The target is a HEAT repeat protein from Saccharothrix, and the binder is a 118-residue nanobody, numbered sequentially along its chain. All structures and outcomes here come from computational prediction, and none has been tested experimentally.

Target sequence: MLADIRTGDPQVANQALLELTYDDPDGDWVEPILLEHLAPKYDVRLRLLATTCLGHLARIHGKITRGTVVPTLRTLLSDPVVGGTAQDALDDIDQFAPAEPRARP

Starting nanobody: QVQLQESGGGLVQPGGSLRLSCIASGRTSSIIAIGWFRQVPGKERTFVSGIITGSDTTYYVNSVKGRFTISRDRAKNTVYLQMNSLKPEDTAVYYCAAVSYSPNRRYWGQGTQVTVSS

This is the structural model for those sequences.
């Protein structure tokens, strides 16, 4: 089942998620796809990339569904595989898609 | 490659119902998400509803929540959109869309017209 969802070279799968992240101008479609790939059942390289790409969505669009994405990323902070990357994504979200508008640094 | 074929569109009165179907064929095991977009002439396609295949989690745009229900039949590689309480604002061409790990990433059907009018 997991192998059927992911096929081929990990580099190709990573590129697919990156391309999807940049293809969705509103984030409505790709955000749930990225959230799905945070789950432990997915290969570690996809989990890391999906975590990073949530930060990318915030950078690209200046917005993200904080009520869903932020709590999900916070549950990952103690995860030994993705925790550091989850913190990086949260930092991007706070900088580029803050809950309240603020002056840029 | 993935091929998508929609059916079930038509003309219906306000308050009516339609059920759209989308049959997927080809390399369907690589599909990450499948769902529906709609397009009014002169405007961009907009998201309506989708299913994430790994978890069967469903998503809806706010304007259709409570009126539209997306579902799928894994054995038939078919996704359904049950559209109830239809409004004139729902008039559009509805496209089945799939997102895949395969190199083309996104796949679209040909579209099916839904018209909600007296």
């Amino acid at each position: 089942m997991l192998a059927d969802i992911r096929t081929g070279d990990p580099q190709v799968a990573n590129q697919a998620l990156l391309e999807l992240t940049y293809d969705d101008p509103d984030g409505d479609w790709v955000e749930p796809i990225l959230l799905e790939h945070l789950a432990p059942k997915y290969d570690v390289r996809l989990r890391l990339l999906a975590t990073t790409c949530l930060g990318h969505l915030a950078r690209i669009h200046g917005k993200i569904t904080r009520g869903t994405v932020v709590p999900t990323l916070r549950t990952l902070l103690s995860d030994p595989v993705v925790g550091g990357t989850a913190q990086d994504a949260l930092d991007d979200i706070d900088q580029f898609a803050p809950a309240e508008p603020r002056a840029r640094p | 490659q993935v091929q998508l074929q929609e059916s079930g569109g038509g003309l219906v009165q306000p308050g009516g119902s339609l059920r759209l179907s989308c049959i997927a064929s080809g390399r369907t095991s690589s599909i990450i998400a499948i769902g529906w977009f709609r397009q009014v002439p002169g405007k961009e396609r907009t998201f309506v509803s989708g299913i994430i295949t790994g978890s069967d989690t469903t998503y809806y745009v706010n304007s259709v929540k409570g009126r539209f229900t997306i579902s799928r039949d894994r054995a038939k590689n078919t996704v359904y959109l049950q559209m109830n309480s239809l409004k004139p604002e729902d008039t559009a061409v509805y496209y089945c869309a799939a997102v895949s790990y395969s190199p083309n990433r996104r796949y679209w059907g040909q579209g099916t017209q839904v018209t909600v009018s007296s």

The starting design sits on a largely helical surface. Binder I32, A33 and V99, with framework residues F37 and F47, cover a hydrophobic patch around target W29 and I33. In CDR2, I52 and Y59 meet target P32, while S55 hydrogen-bonds to target E36. In CDR3, Y101 hydrogen-bonds to target H37, and R105 forms a salt bridge with target E19. This design is the current lead at the outset, and each mutant is built on and compared with the lead of the moment.

## Mutant 1: I32S/G35M/G54V/R105H

In CDR1, I32 rests on target I33 and G35 grazes target W29. The G54 backbone hydrogen-bonds to target K41, and R105 contacts target A16 and E19. Taken together, the mutations appear to strongly disfavor binding in the model. No reliable pose emerges. Losing both a hydrophobic contact and a salt bridge could be responsible, but the four changes cannot be separated.

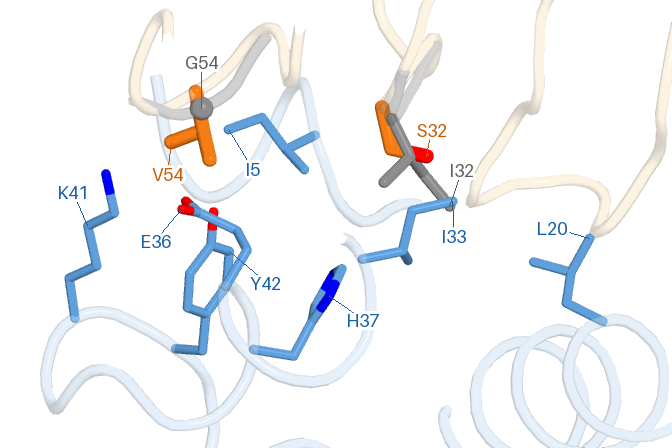
G54V and I32S overlaid on the earlier pose near target I33, E36 and K41, with old side chains gray, new ones orange and target residues blue. Throughout, dashed lines are the polar contacts of just the one model drawn; the text counts only contacts that most of the models share.

## Mutant 2: I32V/G35S/G54T/Y59H

Binder I32, G35 and G54 change again, along with Y59, which lies against target P32. This variant is predicted to lose much of its affinity. Its placement is uncertain. Valine and histidine offer less nonpolar surface than the residues they replace, and threonine may strain a turn built on glycine.

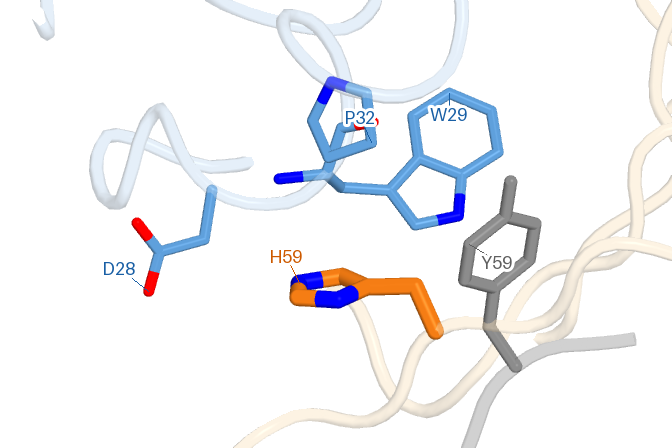
Y59H beside target D28, W29 and P32.

## Mutant 3: A33P/I52V

Binder A33 touches target W29 and I33, and binder I52 spans target P32, I33 and E36. The pair, placed in the current lead, seems highly unfavorable to predicted binding. The model cannot settle on a complex. Proline may distort the end of CDR1, while valine shortens the reach of CDR2.

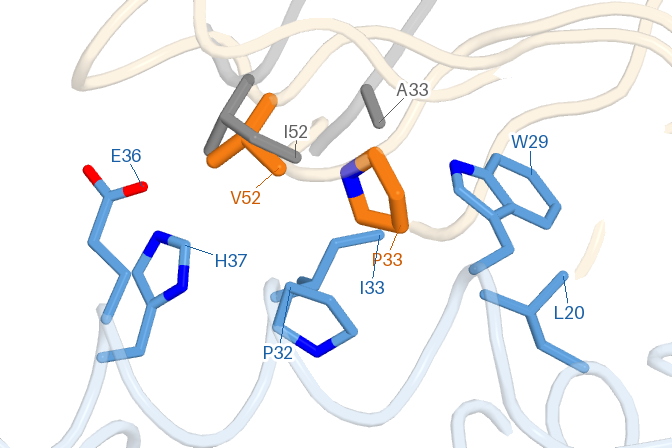
A33P and I52V near target W29, P32, I33 and E36.

## Mutant 4: Y101L

Y101 in CDR3 lies against target I5, R6 and H37 and hydrogen-bonds to the histidine. Taken on its own, Y101L appears to disfavor binding in the prediction. There is no dependable pose to inspect. Leucine stays hydrophobic but lacks the ring and hydroxyl, either of which may matter at this partly polar site.

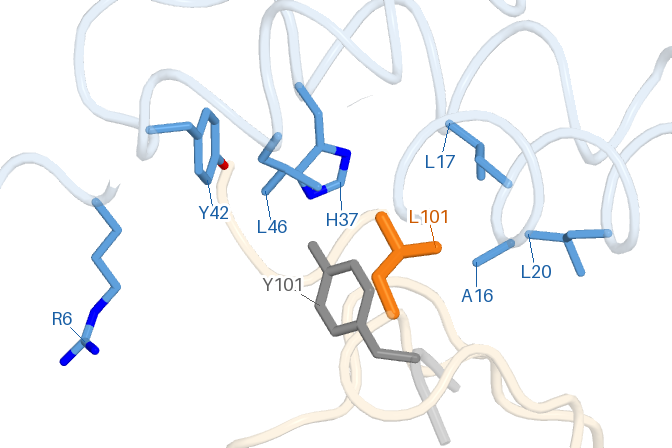
Y101L among target R6, H37, Y42 and L46.

## Mutant 5: A33Y/Y101M

The same tyrosine changes together with binder A33, the small residue over target W29 and I33. The A33Y/Y101M variant shows a large loss of predicted affinity. It finds no convincing position on the target. Methionine cannot replace the ring or hydroxyl either, and tyrosine at binder position 33 may crowd a close contact.

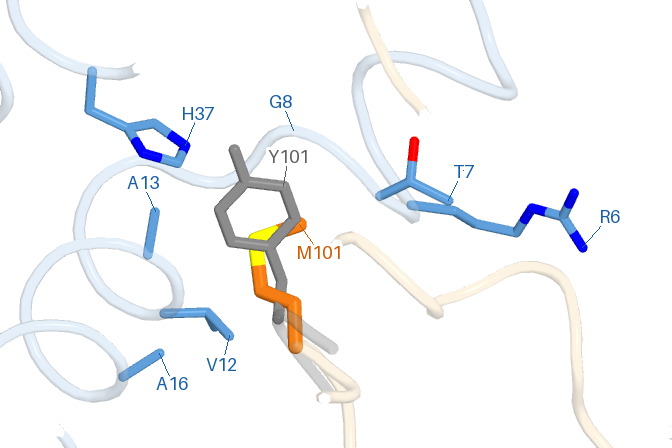
Y101M near target R6, A13, A16 and H37.

## Mutant 6: S55E

S55 in CDR2 hydrogen-bonds to target E36. In the current lead, S55E is predicted to be very unfavorable to binding. The complex is no longer well defined. The likely cause is that a small hydrogen-bond donor gives way to a longer, negative side chain facing another carboxylate.

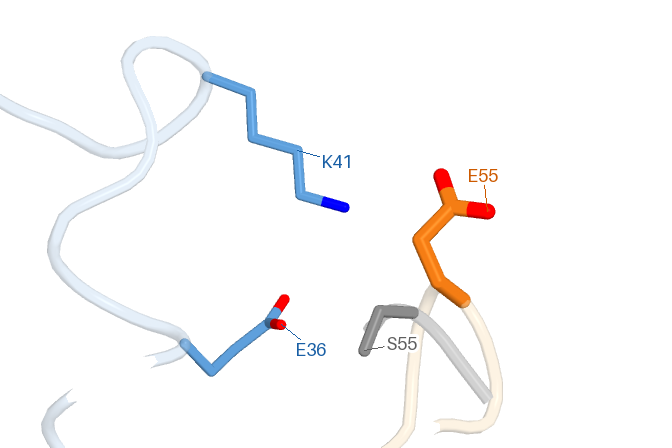
S55E overlaid on the earlier pose beside target E36 and K41.

## Mutant 7: S29Y/G50F/Y59W/N104F

Binder S29, G50 and N104, one in each CDR, make no consistent contact with the target, while Y59 touches target P32. Taken as a set, the mutations appear to favor binding in the model, and all four carry forward into the current lead.

F50 now covers target W29, P32 and I33, and F104 reaches target I5, A16, L20 and L49. W59 stays on target P32, and Y29 remains out of steady contact. The pose shifts: binder I32 gains target H37, and Y101 gains target R45 and a hydrogen bond to the L46 backbone. Binder A33 leaves target W29, and I52 leaves target P32 and I33. The two phenylalanines plausibly help by burying hydrophobic surface, though this mutant isolates neither.

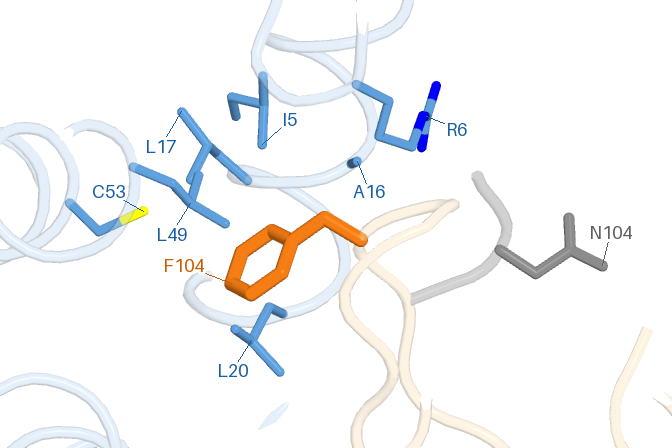
N104F among target I5, A16, L20 and L49, with the old binder overlaid on the new pose.

## Mutant 8: G54N/F104R

G54 now only brushes target K41 and Y42, while F104 occupies the nonpolar site around target L20 and L49. The G54N/F104R variant is expected to lose a great deal of affinity. No trustworthy pose results. Burying a charge among leucines would be costly, although asparagine in the CDR2 turn may contribute.

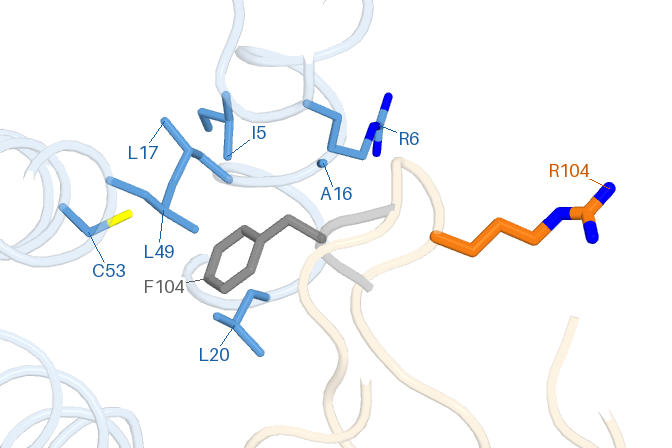
F104R overlaid on the earlier pose near target A16, L17, L20 and L49.

## Mutant 9: W59Y

W59 in CDR2 rests on target P32, and this mutation restores the original tyrosine. Placed in the current lead, W59Y seems favorable to predicted binding, so it is kept. Y59 holds the proline contact, the G54 backbone regains its hydrogen bond to target K41, and Y101 loses its bond to the target L46 backbone. The smaller ring may let CDR2 seat better, but this exchange of contacts does not clearly explain the gain.

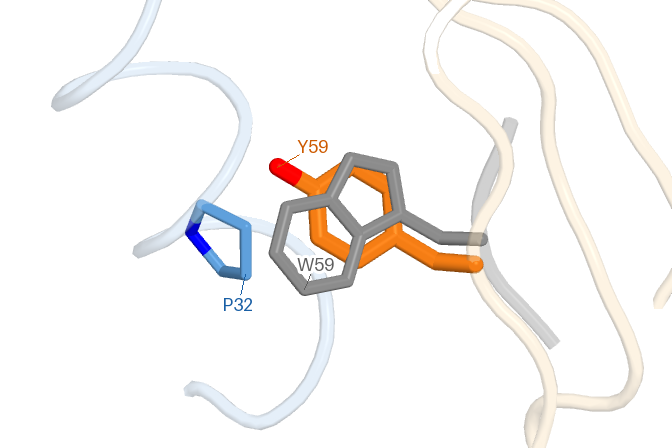
W59Y against target P32.

## Mutant 10: F50Y/I52D/Y101A/R106S

F50 covers target W29 and I33, I52 touches target E36, and Y101 now leans on target L46. R106 in CDR3 contacts target L20 and W29 and hydrogen-bonds to the backbone of target E19 and L20. Together, these mutations appear to strongly disfavor binding in the model. The binder has no clear placement. Possible causes include an aspartate facing target E36 and the removal of two large CDR3 side chains.

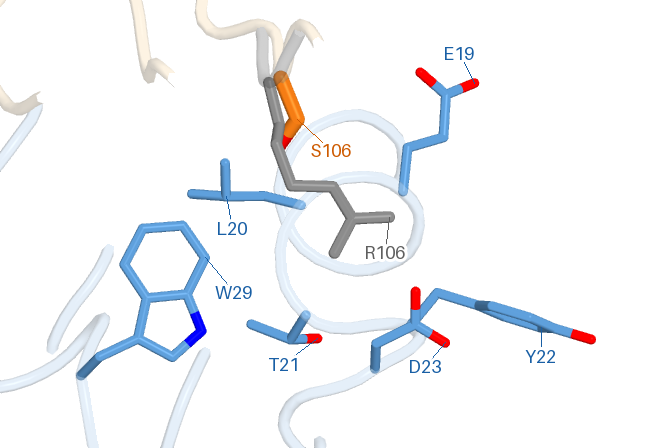
R106S overlaid on the earlier pose near target E19, L20, D23 and W29.

## Mutant 11: F50L

Here only F50 changes, the CDR2 ring lying on target W29 and I33. The F50L variant loses predicted affinity by a wide margin. No pose is well supported. Hydrophobicity alone seems insufficient in this lead, perhaps because leucine cannot match the broad, flat face of phenylalanine against the tryptophan.

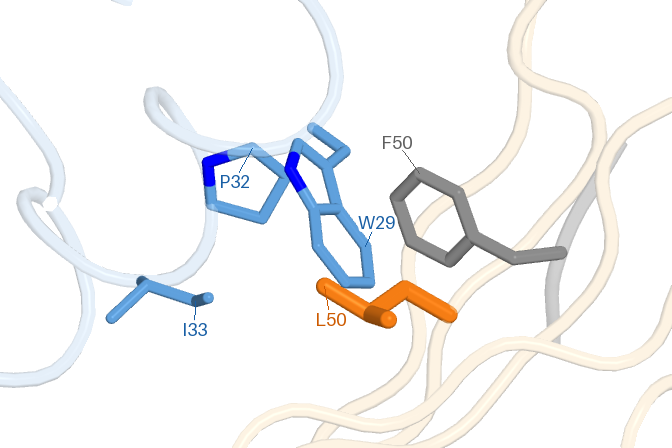
F50L beside target W29, P32 and I33.

## Mutant 12: F50L/S55Y/Y101F/F104I

F50 sits on target W29 and I33, S55 bonds to target E36, and Y101 touches target L46. F104 nestles among target A16, L17, L20, L49 and C53. In the current lead, this combination is computed to be highly unfavorable to binding.

The binder adopts a shifted pose, with L50 on target W29 and P32, Y55 on target K41 and Y42, and F101 on target A3 and I5. I104 reaches only target A16, E19 and L20. Binder T53 and T57 gain hydrogen bonds, but binder I32 loses target H37 and L46, and F47 loses target W29. The new peripheral contacts apparently cannot make up for shallower hydrophobic packing.

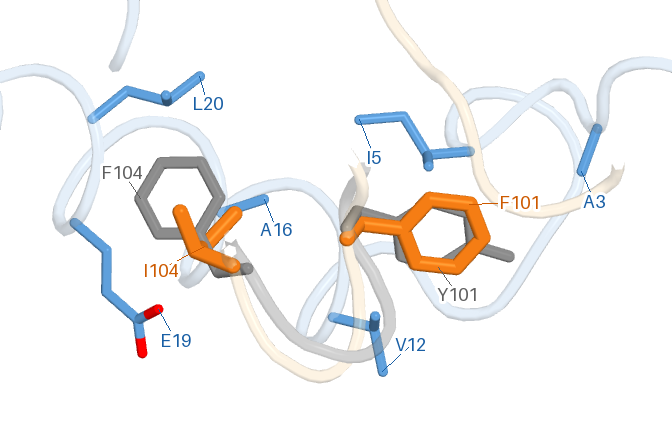
F104I and Y101F near target A3, I5, A16, E19 and L20, with the old binder overlaid on the new pose.

## Mutant 13: I52L/F104P

I52 lies against target E36, and F104 fills the pocket lined by target L17, L20, L49 and C53. Taken as a pair, the mutations appear to weaken predicted binding sharply. The model gives no credible arrangement. Proline is probably too short for the pocket and may bend CDR3, though the share due to I52L is unknown.

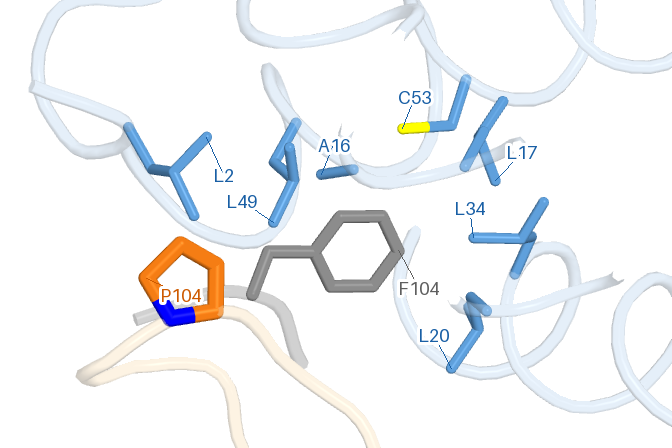
F104P overlaid on the earlier pose near target L17, L20, L49 and C53.

## Mutant 14: F50G/I52L/V99A/F104P

The preceding pair is joined by mutations at F50, which covers target W29 and I33, and V99, which touches target L20 and W29. This variant is predicted to lose affinity.

In a shifted pose, G50 makes no steady contact, L52 spans target P32, I33 and E36, and A99 keeps valine's partners. P104 sits outside the pocket, on target Q15, A16 and E19. Binder A33 and F47 regain their starting contacts with target W29 and D28, respectively, and Y59 bonds to the target W29 backbone. Binder I32 and Y101 both leave target L46. Without the phenylalanines, the binder seems to slip back toward its original seating.

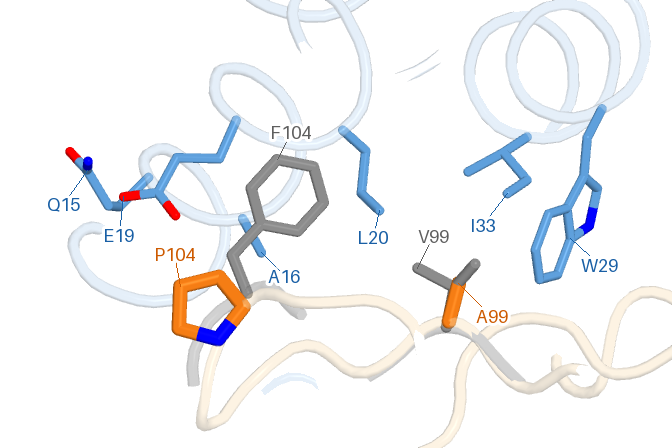
F104P and V99A near target Q15, A16, E19, L20 and W29, with the old binder overlaid on the new pose.

## Mutant 15: F50G/F104P

This mutant changes just the two phenylalanines, F50 on target W29 and I33 and F104 in the leucine-rich pocket. Placed in the current lead, the pair seems very unfavorable to predicted binding. No reliable complex forms, consistent with the loss of two hydrophobic anchors. The contacts do not explain why adding I52L/V99A softens the loss in mutant 14.

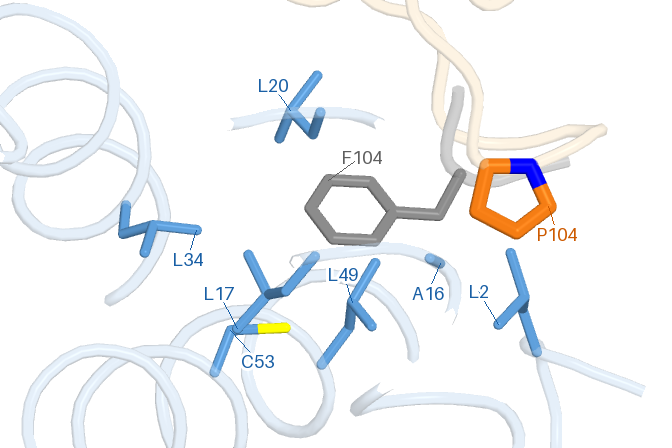
F104P overlaid on the earlier pose beside target A16, L17, L20 and L49.

## Mutant 16: V99L/S102Q

In CDR3, V99 touches target L20 and W29, while S102 has no consistent partner. Taken together, the mutations appear to favor binding in the model, and both join the current lead. L99 bridges target L20 and I33, Q102 grazes target R45, and framework F37 gains target D23. The longer leucine may fill the space between the target's helices better, but its effect is not separated from that of the glutamine.

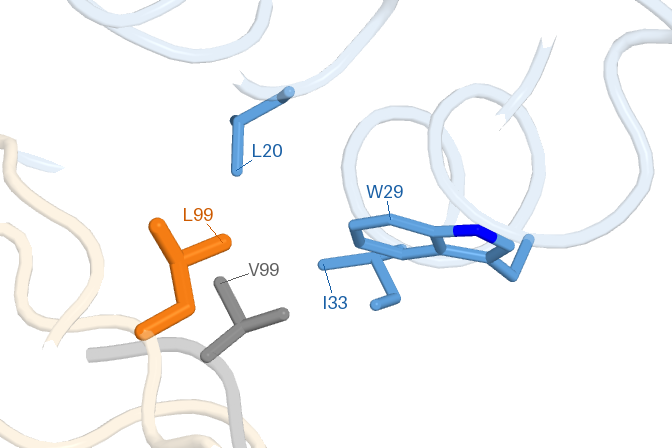
V99L among target L20, W29 and I33.

## Mutant 17: I52L/A98Y

I52 rests on target E36, and A98, at the base of CDR3, makes no steady target contact. The I52L/A98Y variant is expected to lose much of its affinity, so the current lead stands. L52 touches target I33 and E36, Y98 finds no partner, and F37 loses target D23. These small differences do not explain so large a drop. The bulky tyrosine may disturb the loop's own packing.

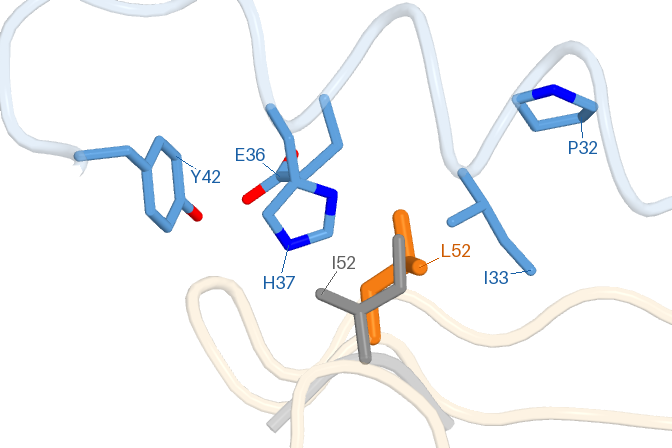
I52L near target P32, I33, E36 and H37.

## What this target wants from a binder

The best design is mutant 16, which carries S29Y/G50F/V99L/S102Q/N104F relative to the start. Its predicted binding is far better than the starting design's, and its interface is modelled with confidence.

Final nanobody: QVQLQESGGGLVQPGGSLRLSCIASGRTYSIIAIGWFRQVPGKERTFVSFIITGSDTTYYVNSVKGRFTISRDRAKNTVYLQMNSLKPEDTAVYYCAALSYQPFRRYWGQGTQVTVSS

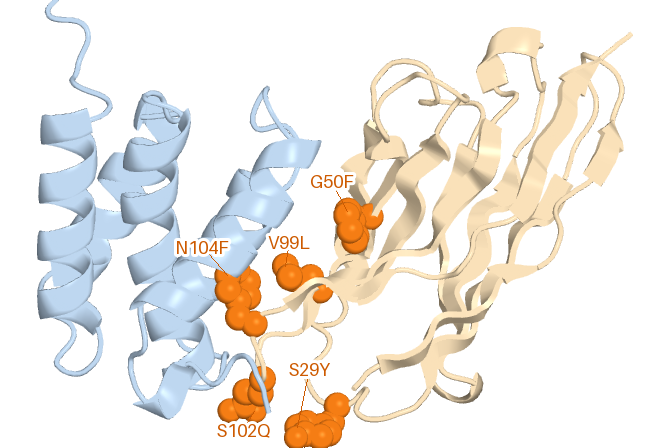
The whole final complex, with the target pale blue, the binder pale orange and side chains that differ from the start as orange spheres.

The predictions favor hydrophobic coverage of two neighboring sites. Binder F50 lies on target W29 and I33, supported by A33, F37 and F47, and leucine is a poor substitute for its ring. Binder F104 fills the pocket of target A16, L17, L20, L49 and C53, with L99 linking the two sites. Every replacement of F104 fares worse, though always alongside other mutations.

Around this core, the predictions favor tyrosine over tryptophan at binder position 59, against target P32, and a small hydrogen-bond donor at binder position 55, facing target E36. They also support keeping binder Y101, which joins I32 on target L46. Binder R106 suits the acidic edge, bonding to the target E19 backbone and forming a salt bridge with target D23, although it is never changed alone. Binder Y29 and Q102 have no demonstrated role.

The predictions argue against negative charge facing target E36, against charged or short side chains in the pocket, and against shrinking the aromatic anchors. More tentatively, they discourage replacing binder G54 or I52 and adding bulk at binder A33 or A98.